# Shaping a minibinder against a Cytophagales esterase

The binder covers a largely hydrophobic surface of an esterase from Cytophagales, made up of the target's N-terminal segment, a neighbouring strand, and the helices and loops around them. The 77-residue minibinder lays a loop and a short strand between that segment and the target strand, while its second and third helices rest alongside.

Target sequence: MRAPLVFGPAGFGFYQVDFSSGKPVFNHAQQLVGQRLLLRFMQEASAQYGIPVGQVYLLGFSQGAIMAYDVALTYPAQVRGVLAFSGRMLAESRQHHAPTAEIQRVQFFLSHGRYDDKLPAFYADEAVDFLKTVGIAPRYEAFEGGHEVSVQGLTAARQWLAQQP

Starting binder: MDFDEFVRDPEDRELVREIIRRLRERGVSEEILRALPAALRDDALLFVIPAGEDPEPYLQALAARGAILARRFRRRR

Folding the sequences together gives this model.
Amino acid sequence: MRAPLVFGPAGFGFYQVDFSSGKPVFNHAQQLVGQRLLLRFMQEASAQYGIPVGQVYLLGFSQGAIMAYDVALTYPAQVRGVLAFSGRMLAESRQHHAPTAEIQRVQFFLSHGRYDDKLPAFYADEAVDFLKTVGIAPRYEAFEGGHEVSVQGLTAARQWLAQQP
Amino acid sequence: MDFDEFVRDPEDRELVREIIRRLRERGVSEEILRALPAALRDDALLFVIPAGEDPEPYLQALAARGAILARRFRRRR
């Protein structure tokens, strides 16, 4: 009966990504504010709708996927899993994450286009490599496409979610 | 509620209308369909899926959001 829970803070600056330079531009202050706002949103939704703490998946594309990774690595007790479409796991998130044992309980799915010219596919490789380093085996669905949400990625995400306990 | 207040770009509005039409044809409830424009508002960033809920409305919203952002990106160089 409830509408989909969507996070989009009015007036909040997103992770700054400057595609014109070919490299994302990152604003640390906006990253920290974003973490707090999303965490508050999830806590309020949990209280309002009776959702057990940490029993949510974060689903994002592009900038939303970047935030999903960041929050899951920083506050793993608040997140059951991440579905990251065409995202990037920032170096700051990988360097300042929660203890490995806590992160190991989070489930990860990612989808990425091989020809993505906005967030190149090696960002997906970096995310997979980091997760494996901390003992997590993510589901990675690469597809023949660009910076987009593909039918192949959605199909894989649907199957992956159905397999989660 | 008129979803035009949540999606201001006319081309994006047409995409949202088409997505809603297709979801209705697939049997998605009117309650969910009425909530989709707010889920696709211009400032939407990510979705929070409670474990155990049907994820399909979220996956459809993500696909629509991705298409909107990709079209805006292609129009800006």

All structures and outcomes here are computed rather than measured, so real binding may differ. Every replacement is in the binder, and target residues are always identified as such. Each mutant is built on and compared with the current lead, initially the starting binder.

## The strand and its flanking helices

Is F47->Y + I49->Y tolerated without loss of predicted affinity? Yes, with affinity about unchanged, and the current lead stays. Both strand positions keep their backbone hydrogen bonds, to target L59 and Y57 respectively. Y47 stops packing against target L59, while Y49 adds packing with target Y57 and L161, so gains and losses may offset each other.

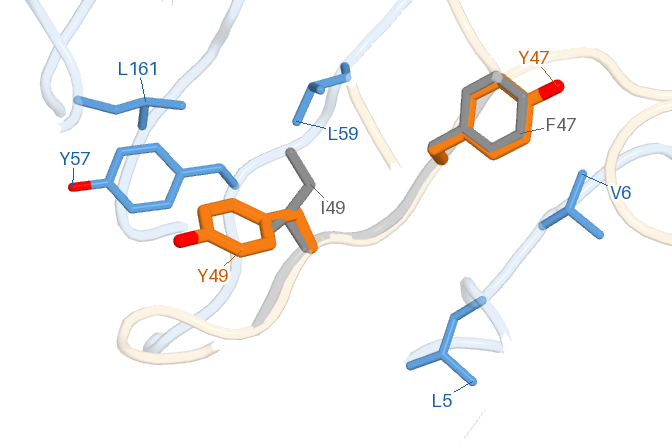
F47->Y + I49->Y near target V6, Y57, L59 and L161, with old side chains gray, new ones orange and target residues blue. Each close-up shows one of several predicted models, with close polar atoms joined by dashes; the discussion ignores those that don't recur across predictions.

Suppose someone swaps in A35->P + L62->Y: is that an upgrade for binding? No, it is a predicted downgrade and is set aside. In helix 2, position 35 moves from target A3 to P4. In helix 3, Y62 gains a hydrogen bond to the backbone of target F61 but loses target F85. Proline may strain its helix, or tyrosine may fit the leucine's hydrophobic site poorly.

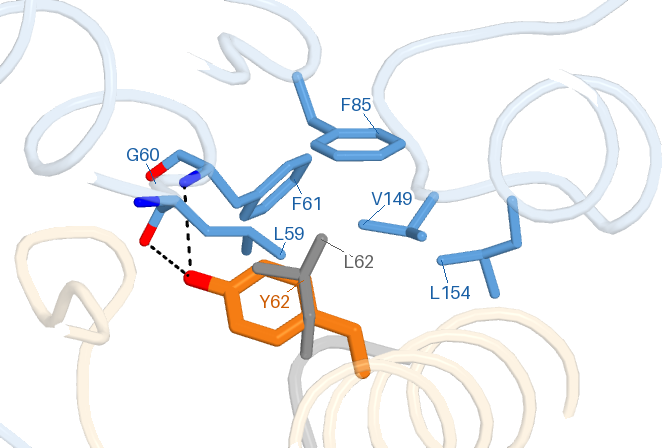
L62->Y among target L59, G60, F61, F85 and V149.

Which direction does modelled binding move with L45->I + I49->L? It stays about flat, so the current lead stands. In the loop, I45 keeps its backbone pairing with target F7 but trades target F14, Q63, G64 and M67 for G8 and P9. L49 adds packing with target Y57 and L161. Both positions seem to allow some variety in hydrophobic shape.

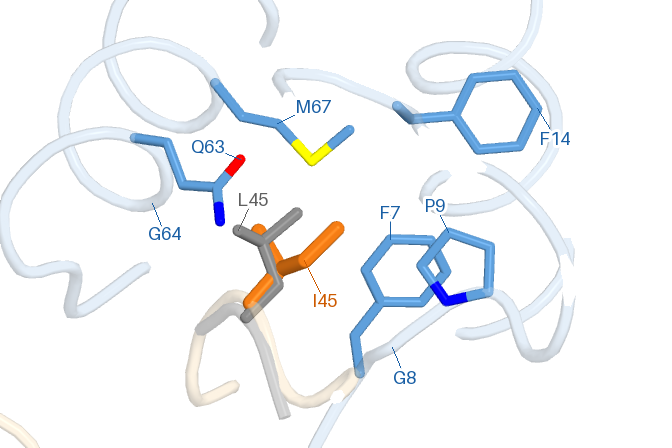
L45->I with target F7, G8, P9, F14, Q63 and M67.

Does I32->F + F73->W favour or disfavour binding? It favours predicted binding, and this mutant becomes the current lead. I32 in helix 2 has no lasting target contact, whereas F32 lies against target M1 and P4. In helix 3, W73 keeps target K118 and adds target F61 and H147. Binder S29 also gains a hydrogen bond to the backbone of target M1. The larger rings plausibly cover more surface at both edges, though neither can be credited alone.

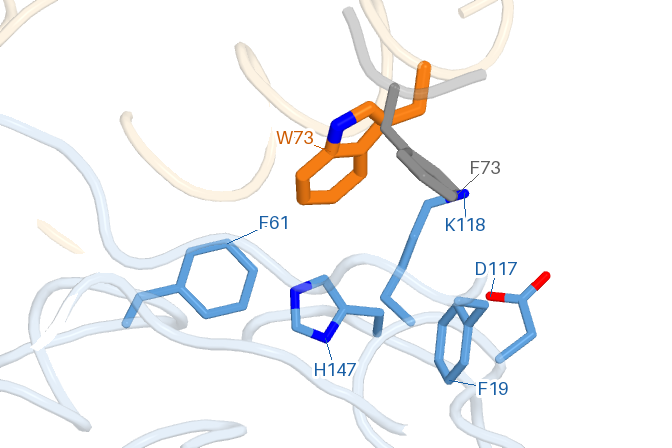
F73->W beside target F19, F61, K118 and H147.

## Where the loop meets the strand

Does L46->V raise binding? No, it lowers computed binding, and leucine stays. L46 sits among target F7, L38, G64, M67 and A68. Valine keeps the backbone pairing and picks up target L58, but loses packing with target F7 and A68, while binder L45 loses packing with target F7 and G8. The shorter, beta-branched side chain probably fills this pocket less well.

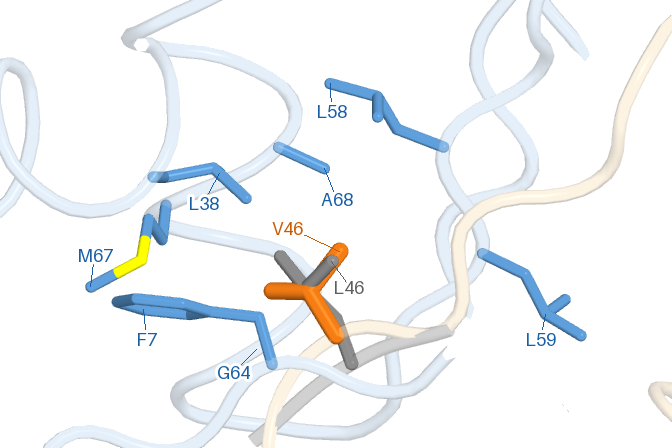
L46->V among target F7, L38, L58, G64, M67 and A68.

Does F47->L weaken or strengthen the binder's grip? It weakens the predicted grip and is not kept. Leucine still touches target V6 and L59, so its own partners do not explain the drop. Elsewhere, binder Y58 loses its hydrogen bond to the backbone of target L5, suggesting that the broad ring helps seat the surrounding interface.

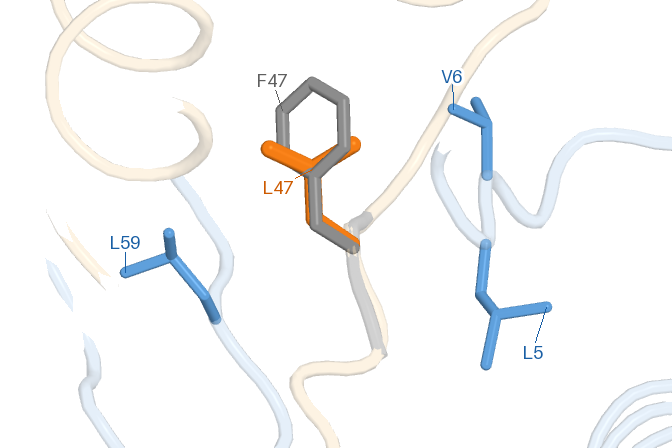
F47->L beside target L5, V6 and L59.

## The face of helix 3

Is A63->R + L69->A tolerated without loss of affinity? No, predicted affinity falls, and neither is retained. R63 rests on target L154, which alanine only grazes. A69 still meets target F61, but binder W73 loses that ring while gaining a hydrogen bond to target D117. Shrinking L69 may loosen this cluster, or arginine's charge may suit its nonpolar surroundings poorly.

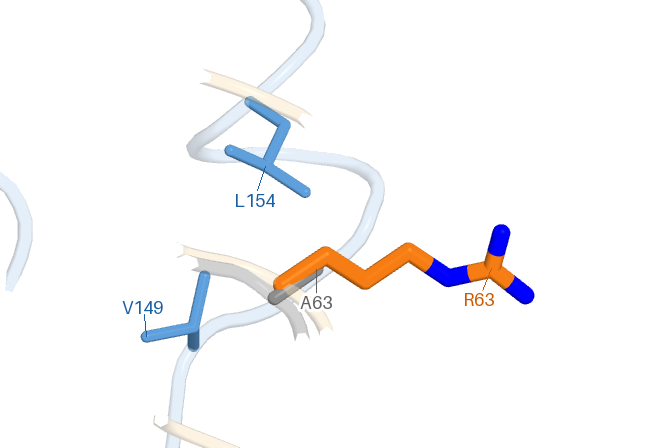
A63->R near target V149 and L154.

Suppose A63->Y goes in alone: is that an upgrade? Yes, binding is expected to improve, and this mutant becomes the current lead. Tyrosine settles against target V149 and L154, both scarcely within alanine's reach. Its ring likely fills spare room over this hydrophobic patch, and here the gain traces to a single replacement.

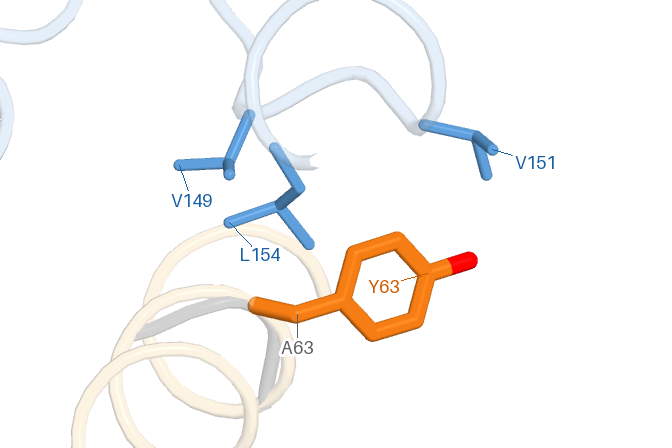
A63->Y near target V149, V151 and L154.

## The central segment and its surroundings

Which way does predicted binding move with L46->V + G66->S? Downward, leaving the current lead in place. V46 again gives up packing with target F7 and A68. In helix 3, S66 makes firmer contact than glycine with target F61 and V149. The valine is unfavourable on its own and may account for the decline.

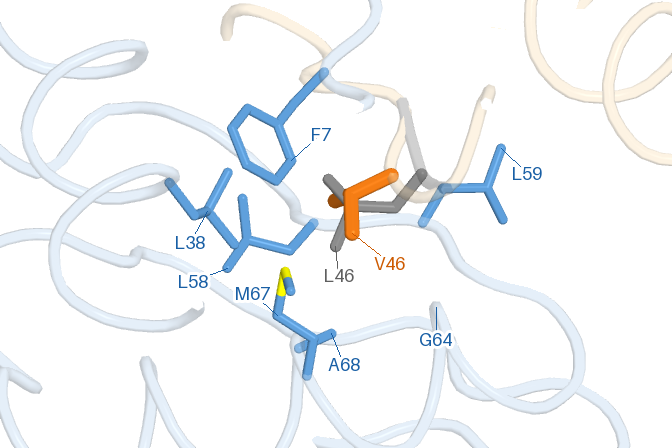
L46->V with target F7, L38, M67 and A68.

Does F47->L + G66->S favour or disfavour binding? It disfavours modelled binding and is dropped. L47 retains the phenylalanine's partners, while S66 touches target F61 and V149 and hydrogen bonds to the latter's backbone. That bond apparently cannot make up for the missing ring, although serine's own effect is not isolated.

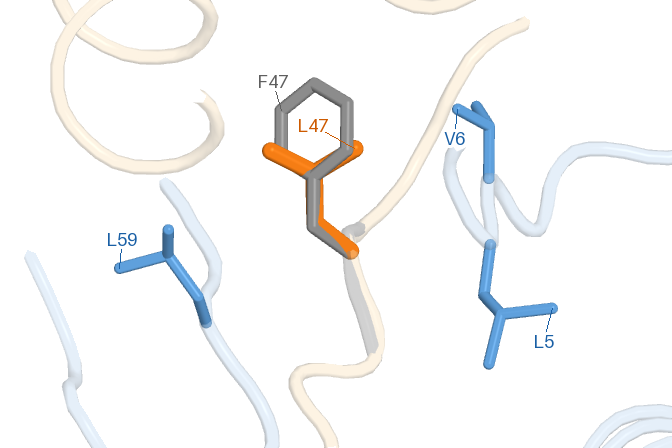
F47->L against target L5, V6 and L59.

Does F47->L + R65->L raise binding? It does not; predicted binding falls, and the current lead holds. Position 65 in helix 3 has no persistent target contact before or after, and L47 keeps target V6 and L59. The binder shifts, however: its D42 and D43 form hydrogen bonds around target S62 and Q63, while helix 2 loses contacts with target R2, A3 and P4. New hydrogen bonds need not mean a better fit overall.

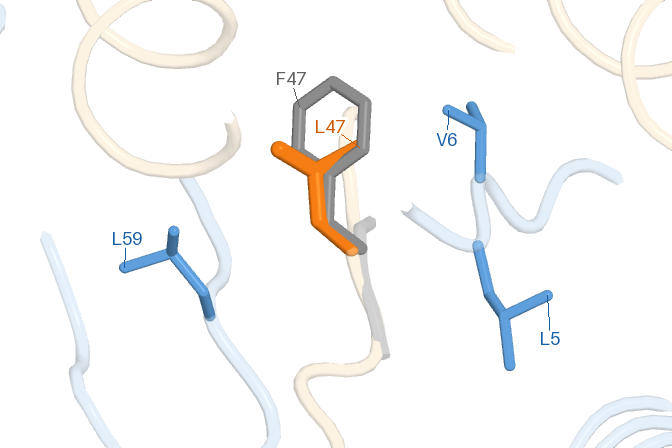
F47->L with target L5, V6 and L59 alongside.

Would F47->L + I49->M weaken or strengthen the grip? It is expected to weaken it, so neither is carried forward. Flexible M49 extends its packing to target Y57 and L161, but L47 no longer packs against target L59, and binder Y58 loses its bond to target L5. Extra reach at 49 seems no substitute for an aromatic at 47.

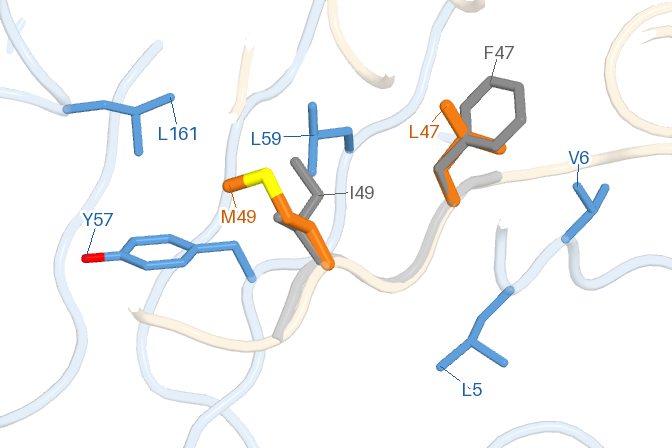
F47->L + I49->M near target V6, Y57, L59 and L161.

Is L46->K + F47->E tolerated without loss of affinity? No, the predicted loss is large, and the mutant is discarded. The binder shifts, both new side chains merely brush the target, and these positions lose their backbone hydrogen bonds to target F7 and L59. The cost of burying charges in such hydrophobic sites probably dislodges the segment.

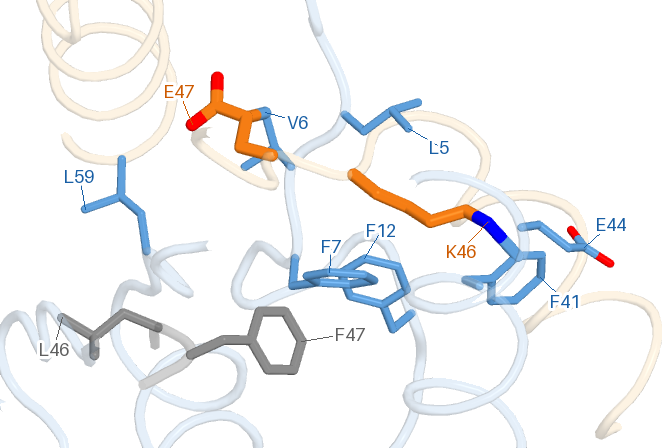
L46->K + F47->E, with the old binder overlaid on the new pose, near target V6, F7, F41 and L59.

## Behind the interface and along the loop

Suppose someone introduces I19->A + D42->G: is that an upgrade? No, it is a steep downgrade in computed binding and is not adopted. Neither position, in helix 1 and the loop respectively, holds a stable target contact before or after, so direct contacts do not explain it. Alanine may hollow out the binder's core, or glycine may slacken the loop, where binder R41 loses its hydrogen bond to the backbone of target G8.

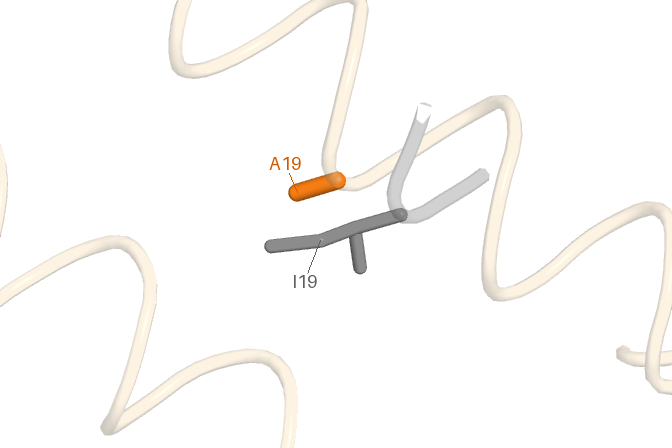
I19->A, with no target residue close enough to be drawn.

Which direction does binding move with L46->V, now that the current lead carries Y63? Downward in the prediction, so L46 remains. Valine once more exchanges packing with target F7 and A68 for target L58. The repeated pattern supports the idea that this pocket needs leucine's reach.

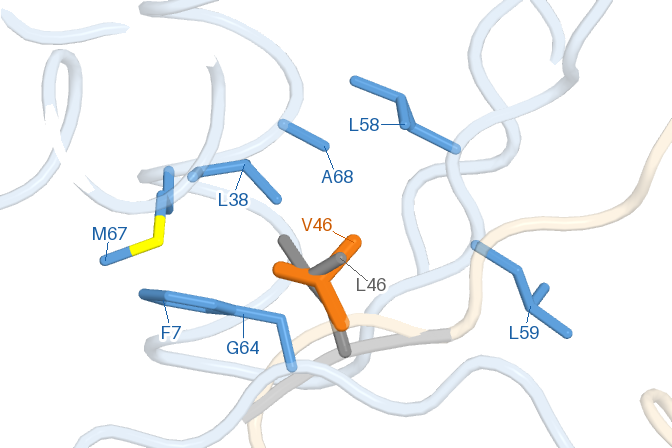
L46->V surrounded by target F7, L38, L58, M67 and A68.

## Around target F61

Does L69->I favour or disfavour binding? It disfavours predicted binding and is left out. Isoleucine still touches target F61, but binder W73 loses that contact, as it does in the mutant containing A69. Leucine's particular shape may let both binder side chains share the target ring, and beta branching is also less comfortable in a helix.

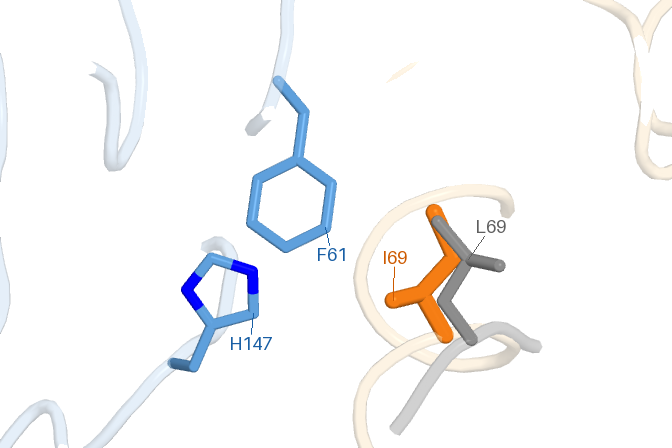
L69->I beside target F61 and H147.

Does L62->N + G66->E raise binding? No, it lowers modelled binding, and the current lead is unchanged. N62 keeps target L59 but loses target G60, F61, F85 and V149. E66 meets target F61, E148 and V149, while binder L69 and W73 both lose target F61. Polar groups probably disrupt this hydrophobic cluster, and repulsion from target E148 may contribute.

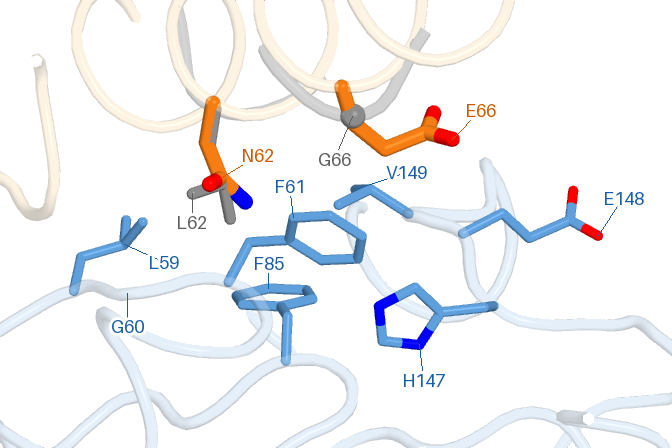
L62->N + G66->E among target L59, F61, F85, E148 and V149.

## The whole interface

The best design overall carries I32->F + A63->Y + F73->W. It is predicted to bind far better than the starting binder, and its interface is modelled with confidence.

Final binder: MDFDEFVRDPEDRELVREIIRRLRERGVSEEFLRALPAALRDDALLFVIPAGEDPEPYLQALYARGAILARRWRRRR

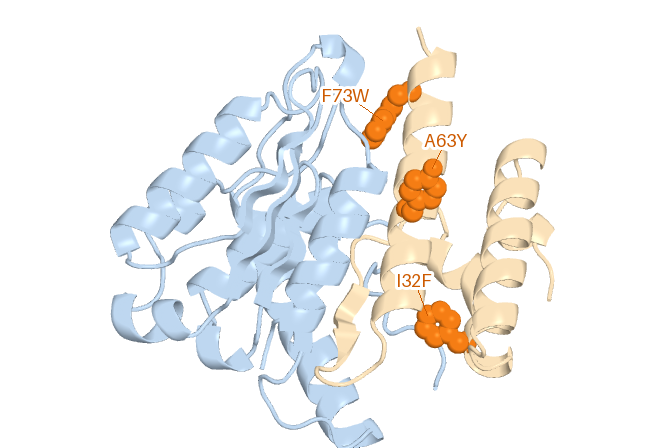
The final complex, with the target pale blue, the binder pale orange and side chains that differ from the start as orange spheres.

The predictions favour a binder whose residues 45 to 51 pair their backbone with target L5, F7, Q55, Y57 and L59. Within that stretch they prefer leucine at 46 and an aromatic ring at 47, with V48 against target F41 and M42. Positions 45 and 49 appear more accommodating of other largely hydrophobic side chains.

On helix 3, they favour leucines at 62 and 69 around target F61, and tyrosine at 63 over target V149 and L154. Large aromatics at 32 and 73, tested only together, extend the interface at its edges.

They disfavour charges at 46 and 47, a shorter side chain at 46, beta branching at 69, and the polar pairing at 62 and 66. They also favour keeping I19 and D42, which may support the binder's shape without steadily touching the target.